Client: The target is an HTH cro/C1-type domain-containing protein: MTPATGTLNVLYDLGLEDAADLTAQAQLAIKINDLIDQRQLTQAQVAALTGMTQPKVSQIRRYQLRNISLERLMRALVALDQHVEIRVRKARPSASAGISVTA

The starting minibinder is: MSPKEIREYILSTLKEEIKKNGGPSEEELKKLFDKIIKKLGVKDEYEKKILYSILMQLYEKIKEELQ

Predicted complex (target, then binder):
Amino acid sequence: MTPATGTLNVLYDLGLEDAADLTAQAQLAIKINDLIDQRQLTQAQVAALTGMTQPKVSQIRRYQLRNISLERLMRALVALDQHVEIRVRKARPSASAGISVTA
Amino acid sequence: MSPKEIREYILSTLKEEIKKNGGPSEEELKKLFDKIIKKLGVKDEYEKKILYSILMQLYEKIKEELQ
């Protein structure tokens, strides 16, 4: 199985009505958590940098994202010194419309 | 496994675990997600993280629905 393409296709094929949102939230949270790990930041330091409470930081660390908007995740990335670019284009005829985050 | 079989495996596995004696601890949940990821044959570390996050979000949704 081709790891990257096959796994993401399976997730979209799960038939969940909010699969695109779940994937986008996951991709943003992964970027946040990778930065936290790379910089060896404590949850208190992340909270101070992002303006989030420590419980909210803990939710992101554990991927408990149902009540954390894409906007909140993007703002956290900006607070962690990342530049977020949003590109909108027409969906291709062979693909469903969705939201994706590049690696 | 077909897409429908994968979906049923994931959903039934999560529902069964939630219904056990007060639900799984955080450690038990991580072990369950790692088991599911292994069963699905996912090897790439980035893809493992994606699937882990999706499983956590599905778990939260199902737990909320079963209450």

Consultant: All structures and binding effects here are computed rather than measured, and may be mistaken.

Client: Binder Y52 touches target Y63, while Q57 touches target L22 and L65 and hydrogen-bonds to L22's backbone. How would you describe the impact of Y52F with Q57L?

Consultant: Negative, the prediction says, so the start remains the current lead. F52 retains Y63. L57 adds target R66 but cannot form the hydrogen bond, a plausible cost.

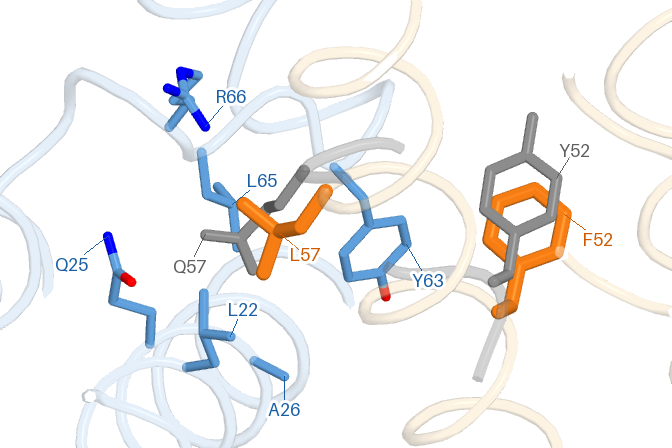
Q57L and Y52F near target L22, Y63 and L65, with old side chains gray, new ones orange and target residues blue. Throughout, dashed lines are the polar contacts of just the one model drawn; the discussion ignores those that don't recur across predictions.

Client: Binder E47 touches target T7, and E60 target Q64 and R66. Could you tell me whether E47W with E60W improves affinity?

Consultant: No, predicted affinity drops. W47 adds target P3, while W60 loses Q64. Bulky rings may suit these largely polar surroundings poorly.

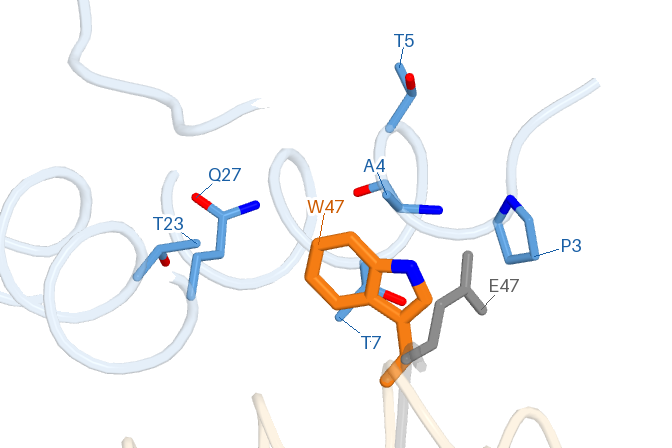
E47W near target P3 and T7.

Client: Binder I50 meets target A26, Q27 and I30; S53 meets target A26 and Y63. How would I50V with S53A change engagement?

Consultant: It strengthens modelled engagement, making this design the current lead. V50 touches target T7 and I30. A53 keeps serine's partners and may suit their nonpolar surfaces better, though either edit could be responsible.

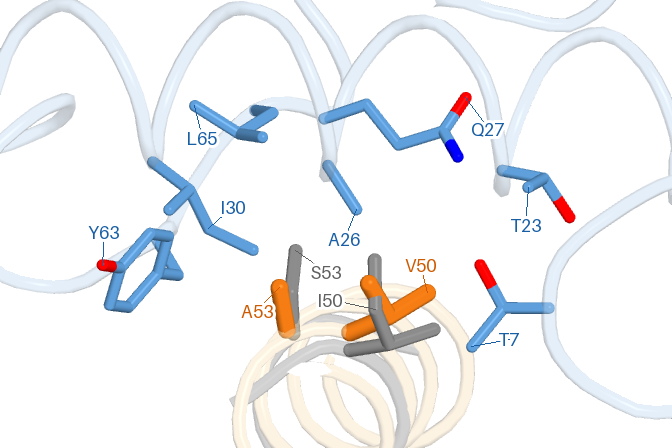
I50V and S53A near target A26, I30 and Y63.

Client: Binder I54 contacts target L11, L22, T23 and A26; K61 contacts target R66. Is the binder improved by I54V with K61R?

Consultant: It appears not; predicted binding hardly changes, and neither edit is kept. V54 retains only L22. R61 pairs with target D18 but sits near positive R66, so gains and losses may cancel.

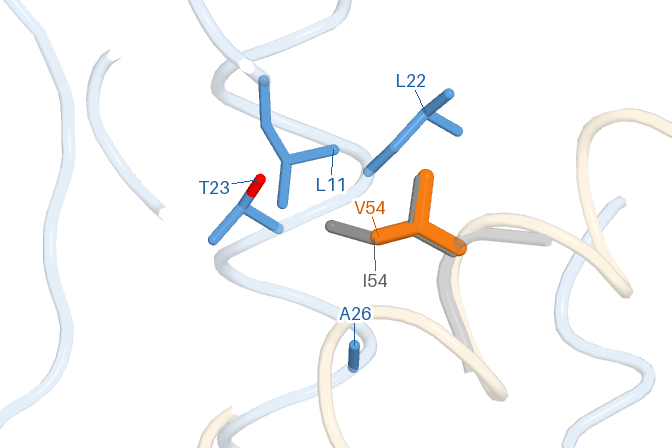
I54V near target L11, L22, T23 and A26.

Client: Binder E47 rests against target T7, and K61 against target R66. Summarise the consequence of E47V with K61L.

Consultant: Reduced binding is predicted. Both contacts persist, but binder E60 loses a hydrogen bond to target L65's backbone. These sites may prefer polar side chains.

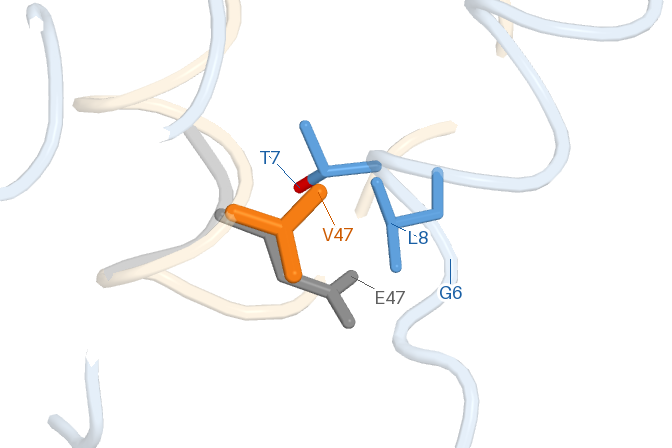
E47V near target T7 and L8.

Client: Binder L51 grazes target L11, and M56 lies against target Y63 and Q64. Classify the effect of L51T with M56Y on binding.

Consultant: Greatly decreased, in the model. Both keep their partners, but binder I54 loses its contact with target L22, and Q57 its hydrogen bond there. Tyrosine's bulk may displace the helix, or threonine may destabilise it.

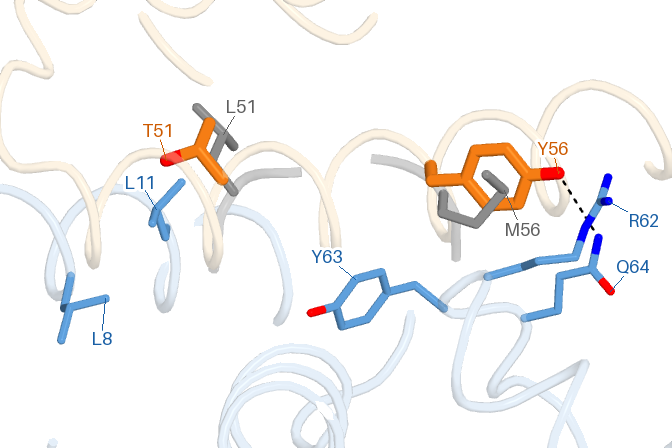
M56Y and L51T near target L11, Y63 and Q64.

Client: Binder V50 touches target T7 and I30, while L51 skims target L11. What impact would V50L with L51M have?

Consultant: Positive, by prediction, and this becomes the current lead. L50 keeps I30, M51 reaches target L8, and binder I10 and L11 gain target V10 and L14 respectively. Broader hydrophobic packing probably helps.

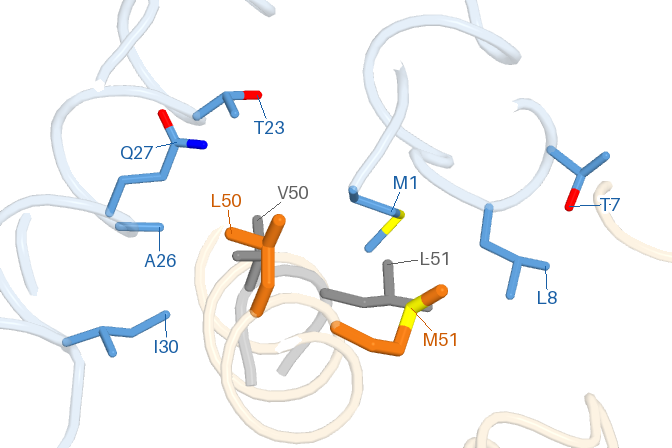
V50L and L51M near target T7, L8 and I30.

Client: Binder P3 has no stable contact; K49 touches target I30 and forms a salt bridge with target D34. Does P3A with K49L improve affinity?

Consultant: No, computed affinity falls, and the binder shifts. A3 only brushes the target. L49 touches target I30 and Y63, which probably cannot repay the lost salt bridge.

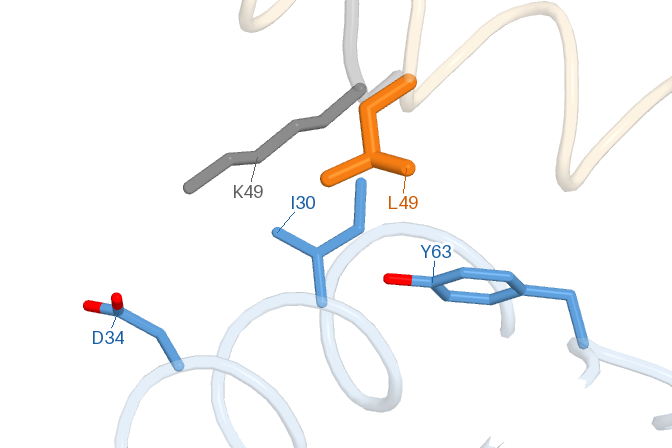
K49L near target I30, D34 and Y63.

Client: Binder I54 now meets target N9 and L11, and E60 target Q64. How would I54V with E60M alter engagement?

Consultant: It weakens predicted engagement. V54 loses N9, M60 adds target R66, and the binder moves, parting M51 from target L8. Thinner packing or the missing charge could be responsible.

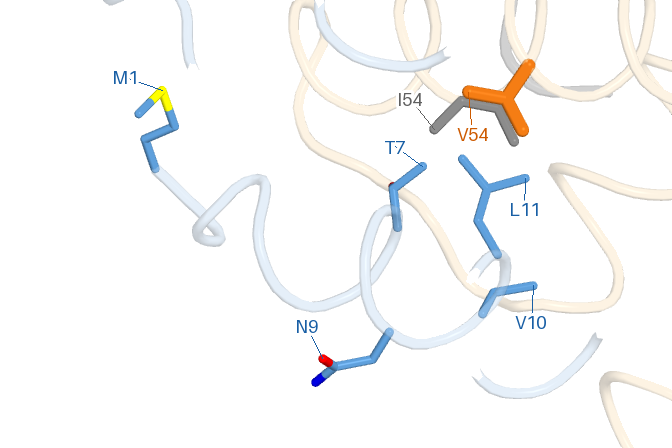
I54V near target N9, V10 and L11.

Client: Binder E8 lacks a steady partner; Q57 bonds to target L22's backbone and touches L65. Is E8D with Q57M an improvement?

Consultant: It appears not; modelled binding worsens. D8 stays unengaged. M57 adds target Q25 but gives up the hydrogen bond, again suggesting that glutamine's amide matters.

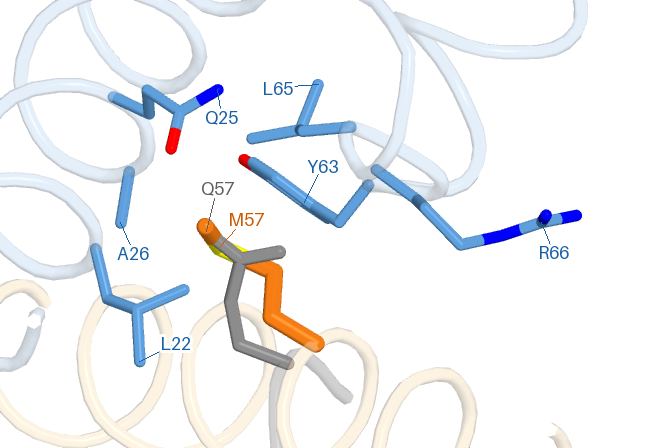
Q57M near target L22, Q25 and L65.

Client: Binder V42, in a loop, grazes target L8, while Y46 contacts target I30 and A103. Sum up V42A with Y46F.

Consultant: Sharply reduced binding is expected. A42 brushes target P3, F46 keeps only I30, and the binder repositions. The valine or the tyrosine hydroxyl may help seat it.

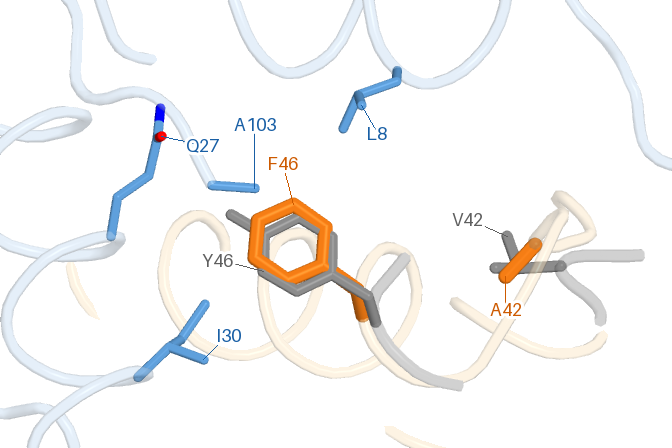
Y46F and V42A near target L8, I30 and A103.

Client: Binder E47 scarcely reaches target T5, and L50 touches target I30. Is binding increased, decreased or unchanged by E47F with L50I?

Consultant: Greatly decreased, by prediction. F47 meets target A4 and L8, and I50 adds target Q27. Binder M51 loses L8, so the new ring may be displacing a useful contact.

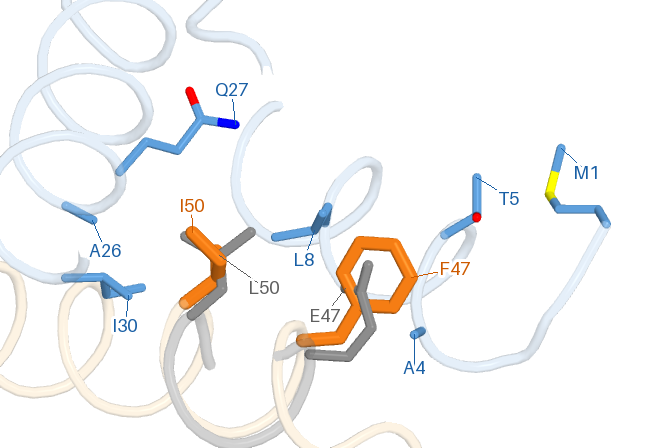
L50I and E47F near target A4, L8, Q27 and I30.

Client: Binder R7 lies against target D13 and L14, and Q57 bonds to target L22. How would you describe R7K with Q57M?

Consultant: Negative, in the model. K7 keeps only L14, M57 adds target A26, and the binder shifts. Losing the hydrogen bond is again a likely contributor.

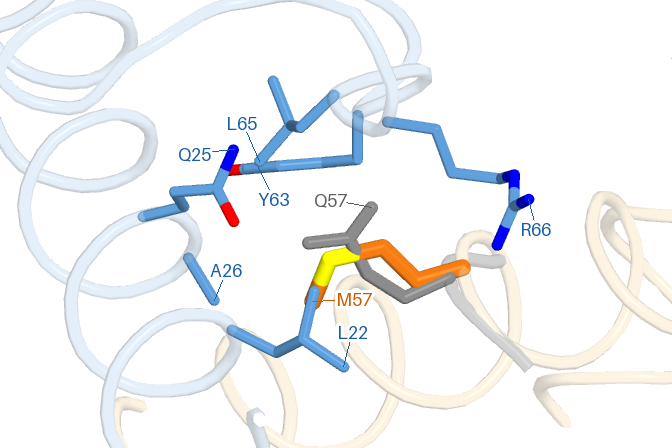
Q57M near target L22, A26 and L65.

Client: Binder E47 skims target T5, and I54 contacts target N9 and L11. Could E47S with I54M raise affinity?

Consultant: No, predicted affinity is about steady, so the current lead stands. S47 has no lasting contact, while M54 keeps both partners, suggesting that methionine can substitute here.

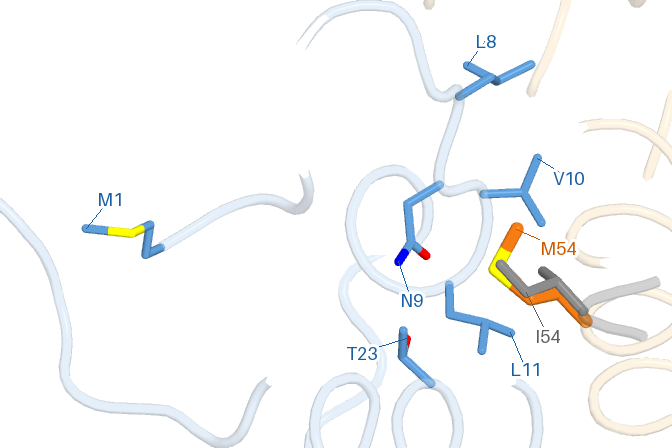
I54M near target N9 and L11.

Client: Binder Y52 rests on target Y63, and E60 on target Q64. What would Y52V with E60Y do to engagement?

Consultant: It weakens computed engagement. Y60 gains a hydrogen bond to target R62's backbone, but V52 loses Y63 and binder M56 loses Q64. The lost packing may outweigh the bond.

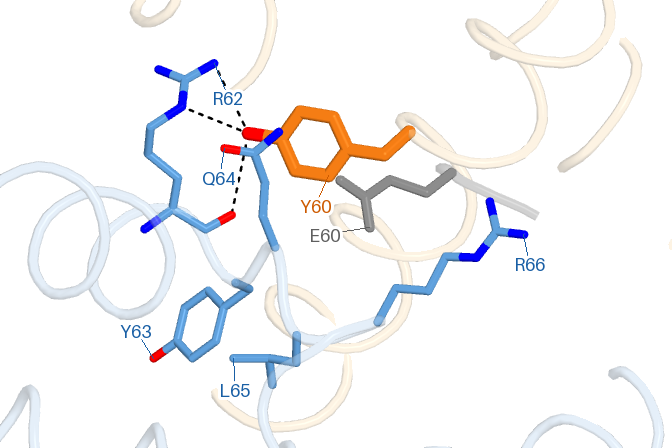
E60Y near target R62, Y63 and Q64.

Client: Binder I10 and L58 both touch target V10, and L58 also meets target L14. Does I10K with L58K improve the binder?

Consultant: It appears not; predicted binding worsens greatly. K10 and K58 form salt bridges with target D13 and D18 respectively, but the binder moves and M51, I54 and Q57 lose interactions. Charges probably disrupt this hydrophobic patch.

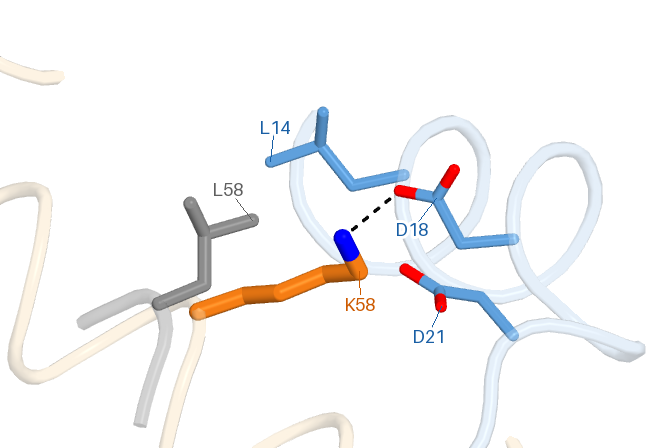
L58K near target L14 and D18, with the old binder laid onto the new pose.

Client: Binder E26, on the second helix, touches target R62, and L50 touches target I30. Summarise E26D with L50F.

Consultant: Enhanced binding is predicted, and this design becomes the current lead. D26 forms a salt bridge with R62, while F50 spans target P3, T7, N9, T23, Q27 and I30. Both the charge pair and the ring's reach may contribute.

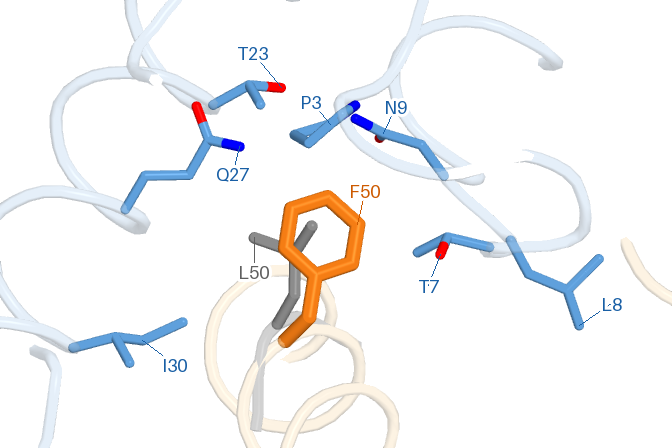
L50F near target P3, T7, N9, T23, Q27 and I30.

Client: Binder L11 contacts target L14, and E60 target Q64. Classify the effect of L11F with E60Q.

Consultant: Decreased binding, as modelled. F11 keeps L14 and Q60 bonds to target R66's backbone, but binder I10, F50 and M51 lose target V10, N9 and L8 respectively. The larger F11 may disturb that packing.

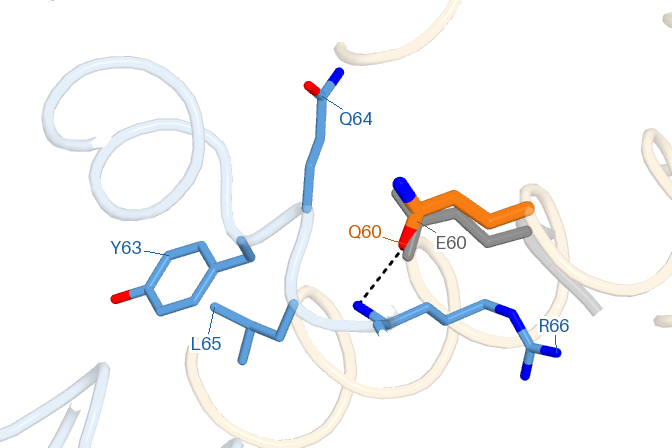
E60Q near target Q64 and R66.

Client: Binder P3 has no regular partner, while F50 stretches from target P3 to I30. What is the impact of P3A with F50V?

Consultant: Strongly negative, the prediction says. A3 grazes target D13, and V50 holds only I30. Removing the ring probably leaves a gap, though P3A may share the blame.

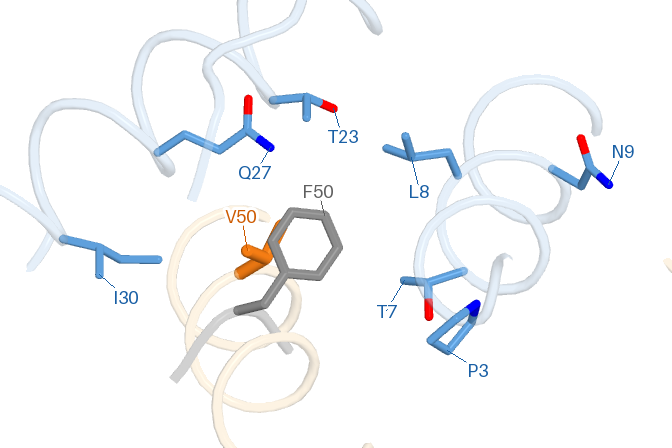
F50V near target P3, T7, N9, T23, Q27 and I30.

Client: Which design is best overall?

Consultant: The one carrying E26D, I50F, L51M and S53A, predicted to bind far better than the start: MSPKEIREYILSTLKEEIKKNGGPSDEELKKLFDKIIKKLGVKDEYEKKFMYAILMQLYEKIKEELQ

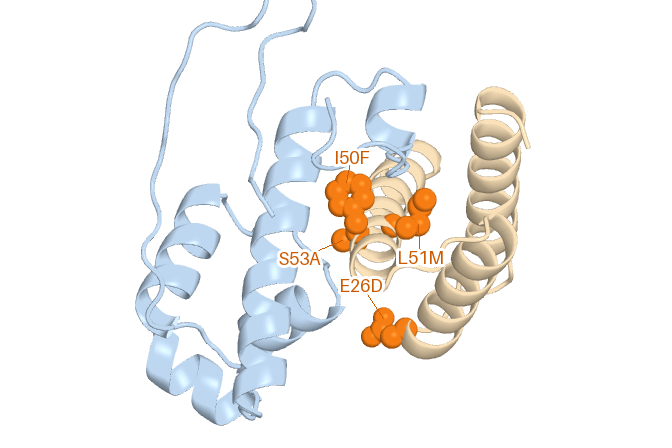
The final complex, with the target pale blue, the binder pale orange and side chains that differ from the start as orange spheres.

Client: What does this target want from a binder?

Consultant: The edits come in pairs, so individual preferences are inferences. The predictions favor a hydrophobic face on the binder's third helix: phenylalanine at 50, methionine at 51 against target L8, a small alanine at 53, and isoleucine or methionine at 54. Binder Y46 covers target I30, Y52 and M56 cover target Y63, and I10 and L58 meet the nonpolar patch around target V10.

Around that face they favor polar partners: binder K49 with target D34, D26 with target R62, K61 with target D18, and the unedited E64 with target R66. Binder Q57 supplies a hydrogen bond to the target's backbone, at Y63 in the final design.

They disfavor charges at binder positions 10 and 58, hydrophobic replacements at 47, 49, 57 and 60, and shrinking F50. New contacts seem to count for little when they displace existing packing.